# A nanobody against pyridoxamine 5-phosphate oxidase, one design at a time

Our target is a protein from the Vibrionaceae annotated as pyridoxamine 5-phosphate oxidase, and the sequence we use may be just one domain of it.

Target sequence: MNHNLALLPPDEKQKIELDKQASFSVWQVKNALADKSILTHQAKEITDENERAHFIECVEKYSKMMGL

The binder is a nanobody, which starts as: DVQLVESGGGLVQPGGSLRLSCAASGFTLDYYAMGWFRQAPGKEREFIGAIYLLVDLAYYADSEQGRFTISRDNSKNTLYLQMNSLRPEDTAVYYCAKSESGLKFNRREENYDYWGQGTLVTVSS

Predicted complex (target, then binder):
């Protein structure tokens, strides 16, 4: 078992970054700092289908949490 | 009591167009995915396309790209499938489906929780 975080697989690091991006973007929309369309735009810019699905799942999660 | 009711099927000539409707009740078109599937006689149910409702982003099976378009009208709680350039091999019962779990990349019918009864589309001269 490897506990060194520097050795995380690249796709796990990317999933964490996409989660953070989704959280921030939903927060911006909730607080009227950005238009809801940024969520669609950001999803479209993600070319990898698995990463895009993960980002959208995170957007769903934070939207429900924040009451959007 | 979630219900999905497809309509708009019928007989159409090759090269024609048809718009299918999927009227939803018991939920609003806001979260997770809705999709379209079809089943031709003697074949397994086949994925056509789906829409991520919250972000309003549709995606399609590679074989159907360009001919079919998913859209919706939230005021009518209805999902649509616009089908163009129809061919005899598009003859099938068409189904609308709803996922009630987190968004999944998966194009498989097992990831959808509610299904309509289907509407028959026949493409023949």
């Amino acid at each position: 078992m490897n506990h060194n975080l520097a050795l995380l697989p690249p796709d796990e690091k990317q999933k964490i970054e996409l989660d953070k991006q989704a959280s921030f973007s939903v927060w911006q929309v909730k607080n009227a700092l950005a238009d809801k369309s940024i969520l669609t735009h950001q999803a479209k810019e993600i070319t990898d289908e698995n990463e895009r699905a993960h980002f959208i799942e995170c957007v769903e999660k934070y939207s429900k949490m924040m009451g959007l | 009591d979630v219900q999905l009711v497809e309509s708009g099927g019928g007989l159409v000539q090759p090269g024609g167009s048809l718009r299918l409707s999927c009227a939803a009740s018991g939920f609003t078109l806001d979260y997770y995915a809705m999709g379209w599937f079809r089943q031709a006689p003697g074949k397994e149910r086949e994925f056509i396309g789906a829409i991520y409702l919250l972000v309003d982003l549709a995606y399609y099976a590679d074989s159907e790209q360009g001919r079919f378009t998913i859209s919706r009208d939230n005021s009518k709680n209805t999902l649509y499938l616009q089908m163009n350039s129809l061919r005899p091999e598009d003859t099938a019962v068409y189904y609308c489906a709803k996922s009630e779990s987190g968004l999944k990349f998966n194009r498989r019918e097992e990831n959808y929780d509610y299904w309509g009864q289907g509407t028959l589309v026949t493409v023949s001269s």

The site is mostly helical. The target offers a hydrophobic patch at L39, A43, I56 and V59, acidic side chains at E49, E57 and E60, and a stretch running through S63 and K64 to the terminal L68. Numbering is sequential along each chain and follows no antibody scheme.

Everything you will hear is computed rather than measured: the structures are predictions, and each outcome comes from comparing how the predicted interfaces score. A script chooses the mutations and applies them to the best design so far, which I'll call the parent sequence.

## The acidic face and the target's C-terminal end

We begin in the binder's CDR3 with L103R and R107Y. In the parent sequence, L103 rests against target E57, and R107 forms a salt bridge with target E49. The design ranks about the same, so we keep the parent. R103 only grazes E57, Y107 has no steady partner, and binder K104 comes near the like-charged target K15. Either the salt bridge matters little here, or the changes offset each other.

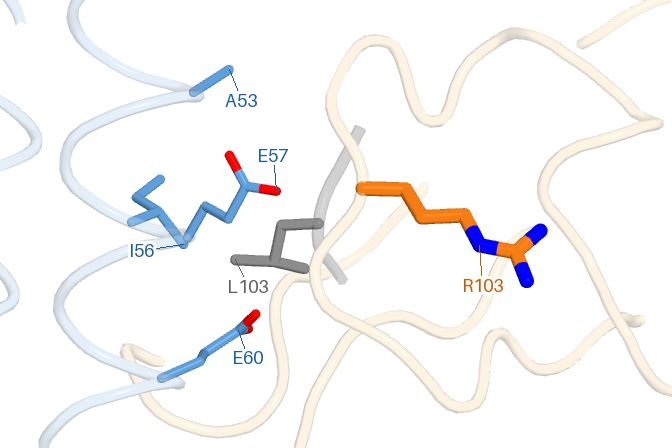
L103R near target E57 and E60, with the old side chain gray, the new one orange and target residues blue. The close-ups each come from a single predicted structure, whose polar contacts are dashed; only those that persist from model to model count as bonds in the text.

Next we make L54K and Y59F in CDR2. Binder L54 lies against target V59 and E60, while Y59 has no steady contact. The modelled interface improves greatly, and this becomes the parent sequence. K54 now meets target S63 and hydrogen bonds to the backbone of L68, while binder Y31 gains contact with S63 and binder V55 with V59. F59 stays off the target, so the lysine's long reach and polar tip are the likelier cause, though the two mutations aren't separated.

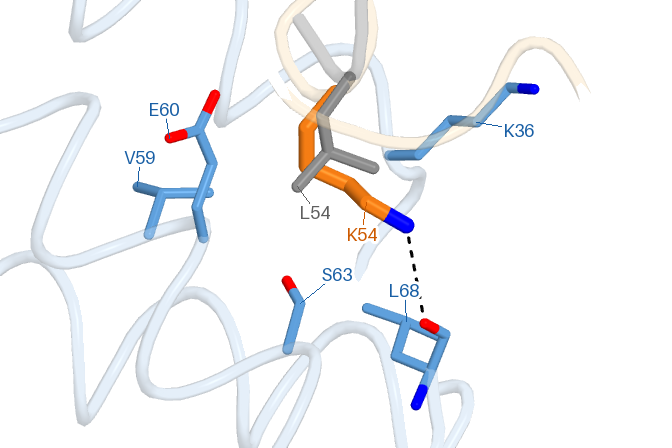
L54K among target V59, E60, S63 and L68.

Now consider G102T, at a CDR3 glycine that just brushes target E60. This design ranks far worse, and the prediction cannot place it with confidence. A branched side chain may not suit the loop in its present form, but we have no contacts to check that against.

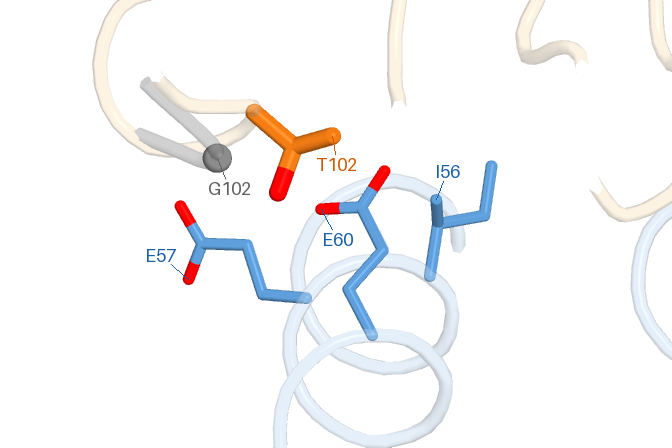
G102T laid onto the parent's pose, beside target I56, E57 and E60.

What about Y31K with R107L? Y31, in CDR1, lies across target E60, S63 and K64 and hydrogen bonds to the backbone of K64 and L68, while R107 pairs with E49. The design underperforms badly in silico, with no reliable binding pose. Losing the broad aromatic contact is a plausible cause, although the salt bridge goes too.

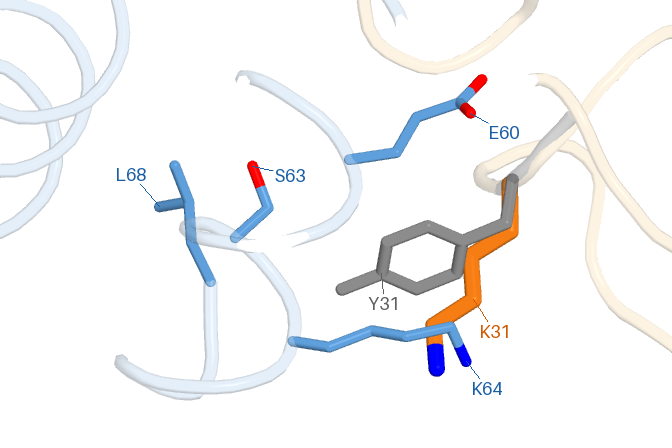
Y31K laid onto the parent's pose, near target E60, S63, K64 and L68.

## The hydrophobic patch and its surroundings

Back in CDR2, we try K54F and L57M. K54 holds target S63 and the L68 backbone, and L57 sits against A43 and K44. The result is expected to be a weaker binder. F54 touches target K36, V59 and S63, and M57 touches K44 and R52, but binder Y31, Y32 and V55 each lose some packing. A phenyl ring cannot donate lysine's hydrogen bond, which may be part of the cost.

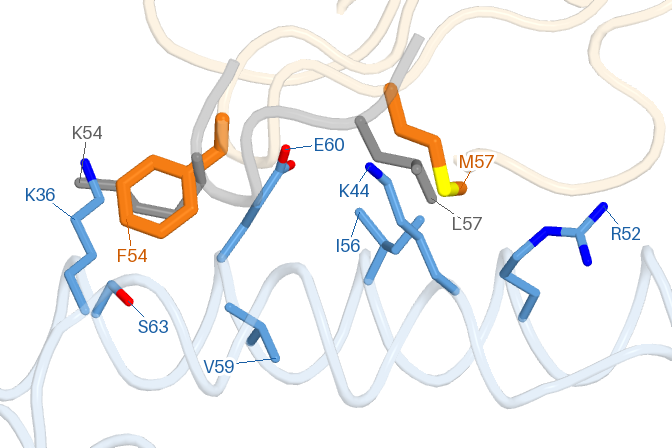
K54F and L57M with target K36, K44, R52, V59 and S63.

The next design combines Y52I with L103R. Binder Y52 leans on target I56, and L103 has no steady contact in this parent. It is far inferior by the score, and its placement is uncertain. Since L103R appeared earlier in a neutral design, I suspect the loss of the ring at 52.

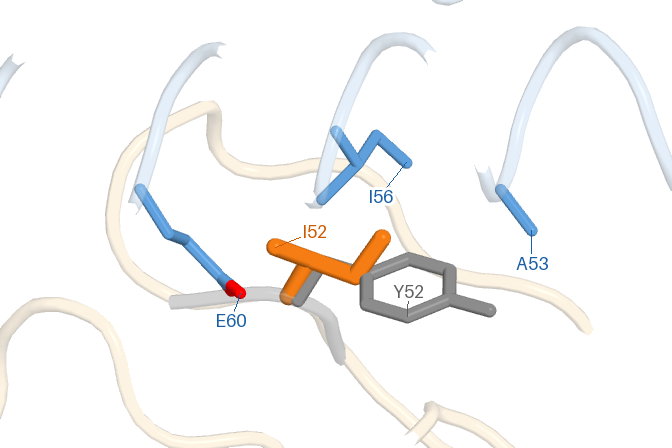
Y52I laid onto the parent's pose, near target A53, I56 and E60.

Then come D56Y and G102D. Both old residues make only glancing contact, D56 with target T40 and G102 with E60. The modelled interface deteriorates sharply, leaving no trustworthy pose. An aspartate at 102 could be repelled by target E57 and E60, though the bulky tyrosine may also contribute.

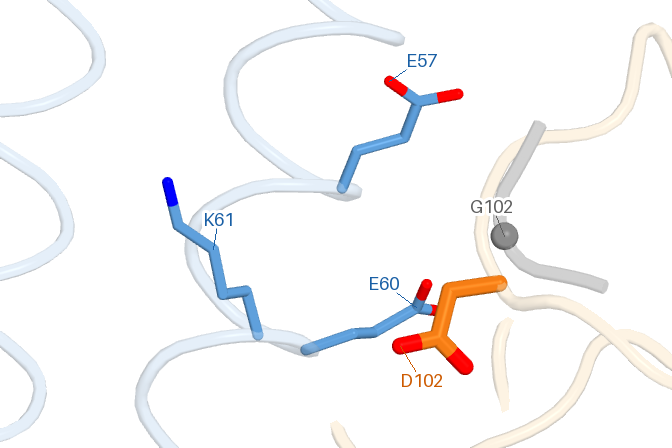
G102D laid onto the parent's pose, beside target E57, E60 and K61.

Now D56Y is paired with V55T. Binder V55 nestles among target L39, A43, I56 and V59, with a backbone hydrogen bond to T40, which D56 skims. This design ranks far worse and cannot be docked convincingly. Threonine keeps valine's shape but brings a hydroxyl into a greasy patch, which is probably costly. Because D56Y is in both of these designs, it remains a suspect as well.

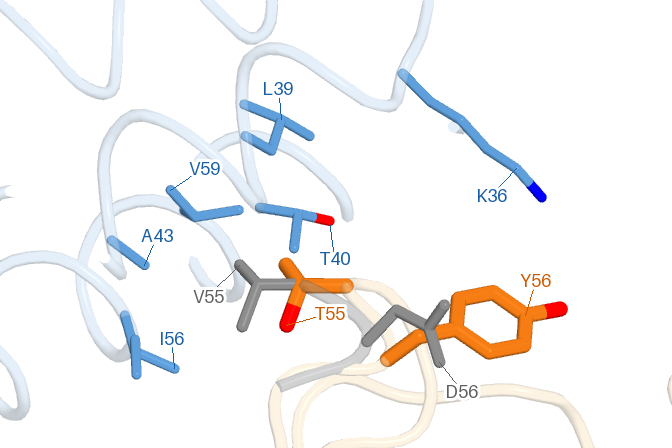
V55T and D56Y laid onto the parent's pose, with target L39, T40, A43, I56 and V59.

Y31N and K54I change two binder residues that both touch target S63 and bond to the L68 backbone. The design underperforms in silico. N31 hardly reaches E60, and I54 settles on V59 and E60, much as the original leucine did. Binder Y32 also loses its packing with K64, and V55 with V59. The shorter side chains seem unable to hold the target's C-terminal end.

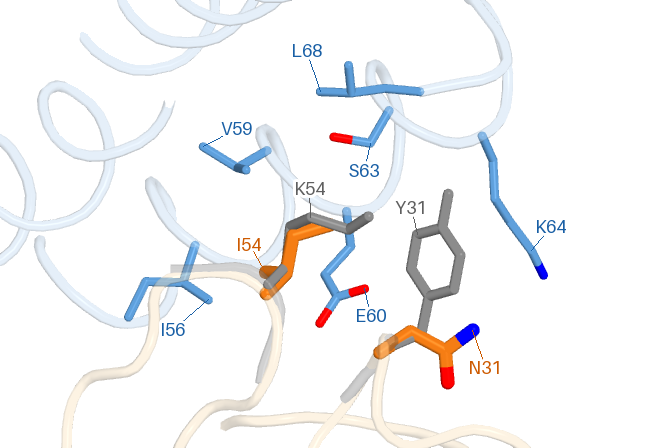
Y31N and K54I with target V59, E60, S63, K64 and L68.

Take K54S with V55G, replacing the lysine that reaches target L68 and the valine in the hydrophobic patch. This is expected to be a much weaker binder, and no dependable pose emerges. Serine is probably too short for the lysine's job, and glycine has no side chain to bury, but we can't divide the loss between them.

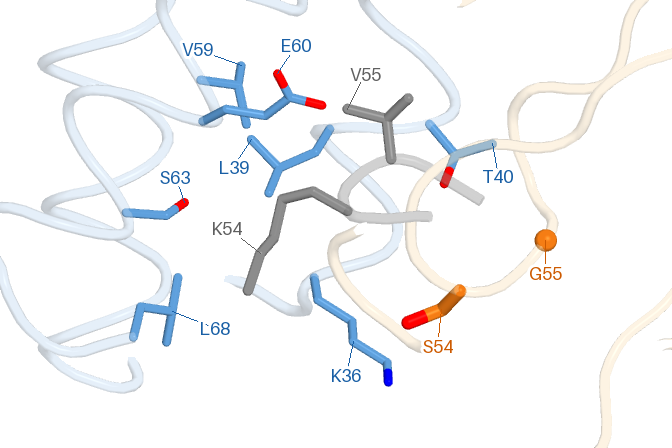
K54S and V55G laid onto the parent's pose, near target L39, T40, V59, S63 and L68.

## CDR3 and the helix around target I56

Here we make K54T and G102Y. In the parent, K54 engages target S63 and L68, and G102 lightly touches E60. The design ranks far worse. T54 contacts only E60, and Y102 lies against E57 and E60, while binder Y32 loses its backbone hydrogen bond to E60 and its packing with K64. The large ring may displace CDR1, on top of losing the lysine's bond.

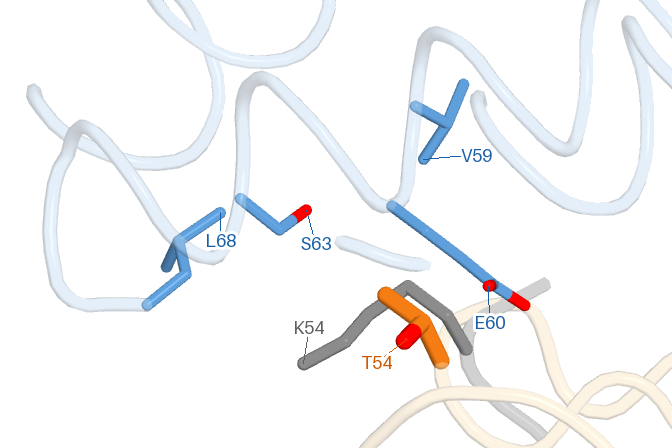
K54T with target V59, E60, S63 and L68.

Further along CDR3 are F105L and R107Y. F105 skims target E49 and N50, and R107 makes the salt bridge to E49. The modelled interface deteriorates severely, and the binder has no clear placement. R107Y was tolerated in the opening design, so the cause may be F105L, the combination or the changed parent. The slight contacts of F105 don't explain it.

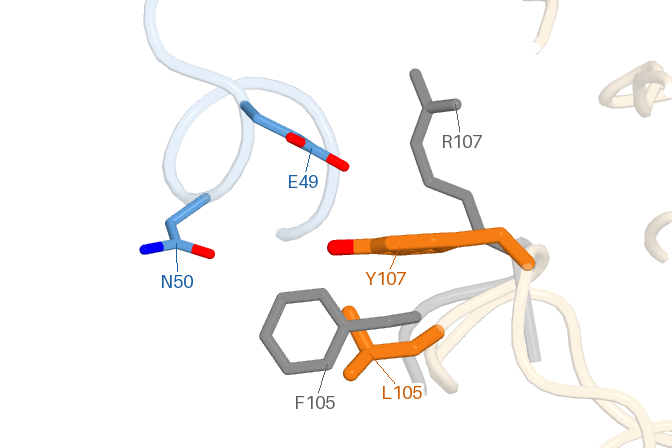
F105L and R107Y laid onto the parent's pose, beside target E49 and N50.

Y52F removes just the hydroxyl from the binder ring that rests on target I56. The design is inferior by the score. F52 still rests on I56, so the hydroxyl seems to contribute something that the contacts don't reveal.

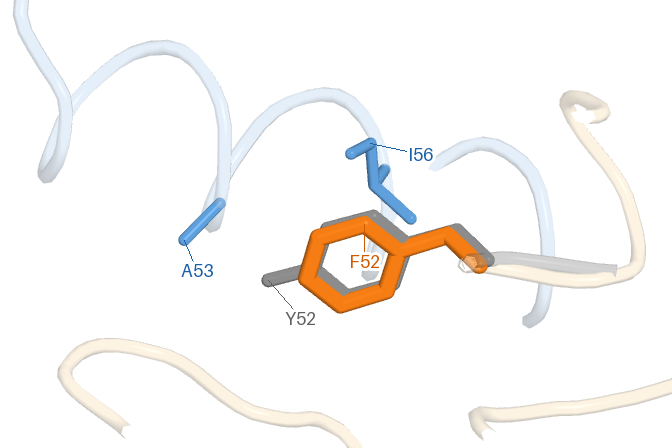
Y52F next to target A53 and I56.

Now we combine L103R with F105N. L103 has no steady partner, and F105 sits at the fringe of target E49 and N50. This design outperforms the parent in silico, and we carry both mutations forward. Neither new residue makes steady contact, so the contacts offer no explanation. Polar side chains may suit these loop positions better, or the added positive charge may complement the acidic face.

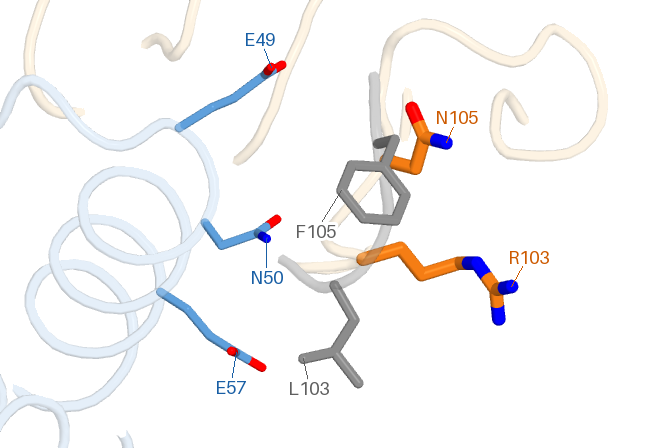
L103R and F105N with target E49, N50 and E57.

On this new parent sequence we try Y52I alone, again replacing the ring against target I56. It ranks far worse, with no pose we can rely on. This time the mutation is isolated, and it suggests that hydrophobicity is not enough: a branched aliphatic side chain apparently cannot stand in for the flat tyrosine.

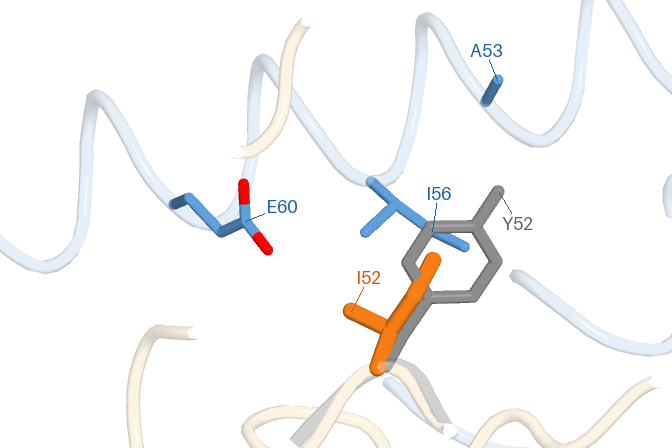
Y52I overlaid on the parent's pose, with target A53, I56 and E60.

We also return to G102T, where the glycine now brushes target E57 and E60. The design is superior by the score and becomes the parent sequence. T102 fits against target I56 and E57 and hydrogen bonds to E60, which presumably outweighs binder Y32 losing its packing with K64. Notice that the same mutation ranked far worse earlier. The two parents differ only by L103R and F105N, so those neighbours may let the loop accommodate threonine.

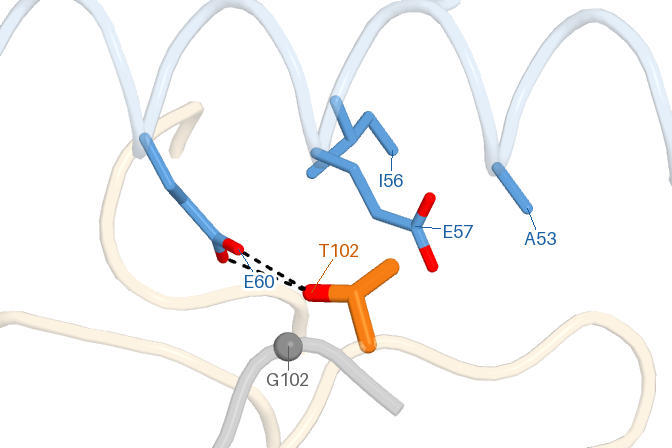
G102T among target A53, I56, E57 and E60.

## CDR1 and CDR2 along target I56 to K64

Consider Y31F with Y52T. Binder Y31 covers target E60, S63 and K64, and Y52 meets I56. The design underperforms by a wide margin in silico. Both new residues keep those partners, and binder L57 even gains target R52, so the contacts don't account for the drop. The other variants at 52 point toward Y52T, but Y31F is never tested alone.

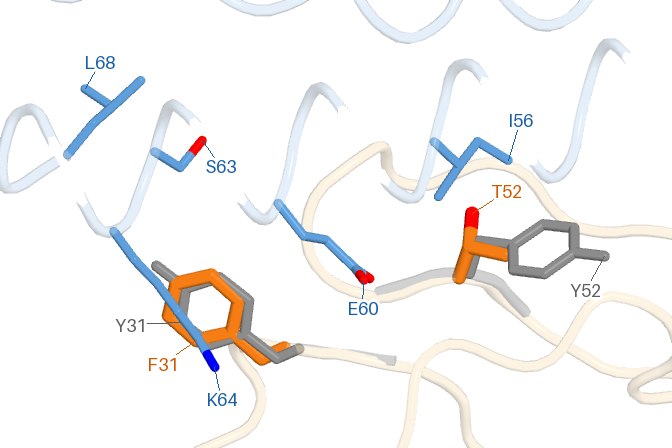
Y31F and Y52T with target I56, E60, S63 and K64.

Y31H puts a smaller ring where tyrosine spans target E60, S63 and K64. The result is expected to be a weaker binder. H31 hydrogen bonds to E60, but the broad packing is gone, and binder T102 loses its own bond to E60. Histidine may cover too little surface and compete for the same carboxylate.

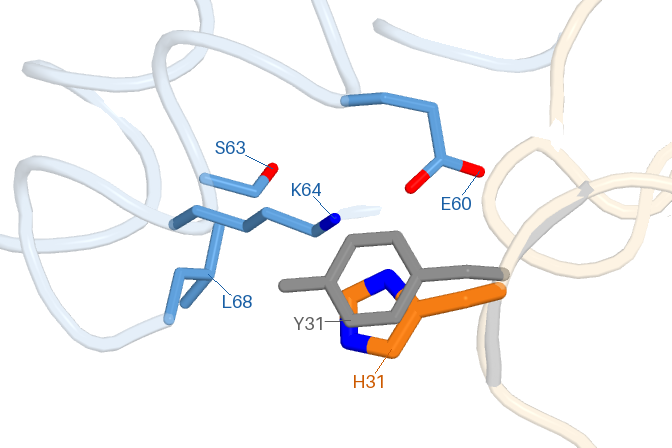
Y31H beside target E60, S63, K64 and L68.

With Y31Q and Y52M, flexible side chains replace the ring over target E60, S63 and K64 and the ring on I56. The design ranks far worse, and the prediction finds no convincing arrangement. That fits a preference for tyrosine at both positions, without telling us which loss costs more.

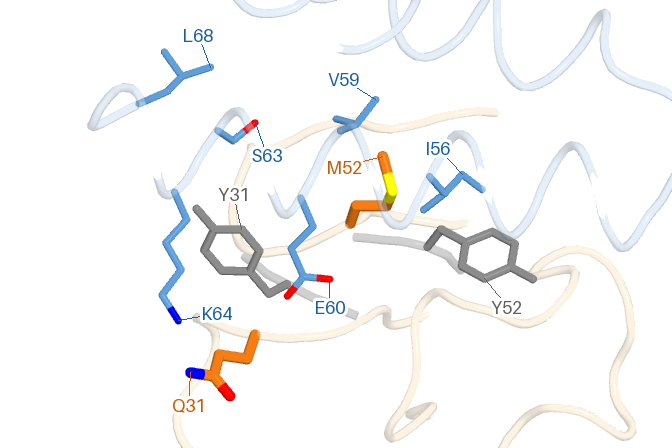
Y31Q and Y52M laid onto the parent's pose, near target I56, E60, S63 and K64.

## The whole interface

The best design overall carries L54K, Y59F, G102T, L103R and F105N. It ranks far better than the start, and its interface is predicted with confidence.

Its sequence is: DVQLVESGGGLVQPGGSLRLSCAASGFTLDYYAMGWFRQAPGKEREFIGAIYLKVDLAFYADSEQGRFTISRDNSKNTLYLQMNSLRPEDTAVYYCAKSESTRKNNRREENYDYWGQGTLVTVSS

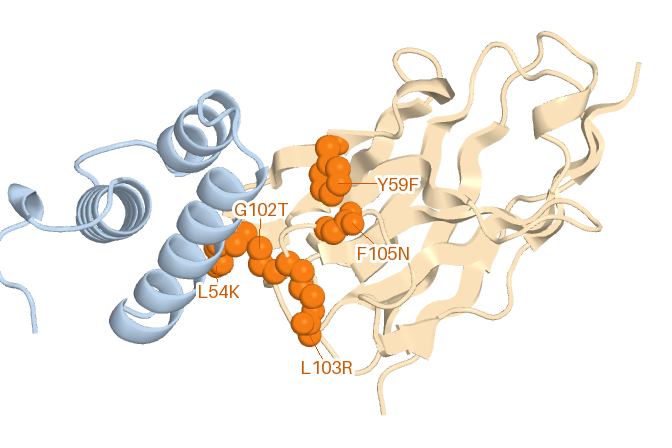
The whole final complex, with the target pale blue, the binder pale orange and side chains that differ from the start as orange spheres.

So what does this target want from a binder? At the hydrophobic patch, the predictions favor a compact nonpolar residue, binder V55, flanked by L57 on target A43 and K44 and by Y52 on I56. Tyrosine is specifically preferred at 52, where even phenylalanine ranks lower.

Toward the target's C-terminal end, they favor the broad ring of binder Y31, the hydrogen bonds from Y32 to E60 and K64, and a long hydrogen-bond donor, K54, reaching the L68 backbone. Along the acidic face, they favor a small hydroxyl side chain, T102, bonded to E60, though only in the loop that also carries the polar R103 and N105. Binder K104 meets target N50 and R107 pairs with E49, but the value of that salt bridge is unsettled.

The predictions disfavor replacing the tyrosines at 31 and 52, or trading K54 for something short or hydrophobic. On the less direct evidence of paired mutations, they also disfavor threonine or glycine at 55, tyrosine at 56, and an acidic or bulky residue at 102.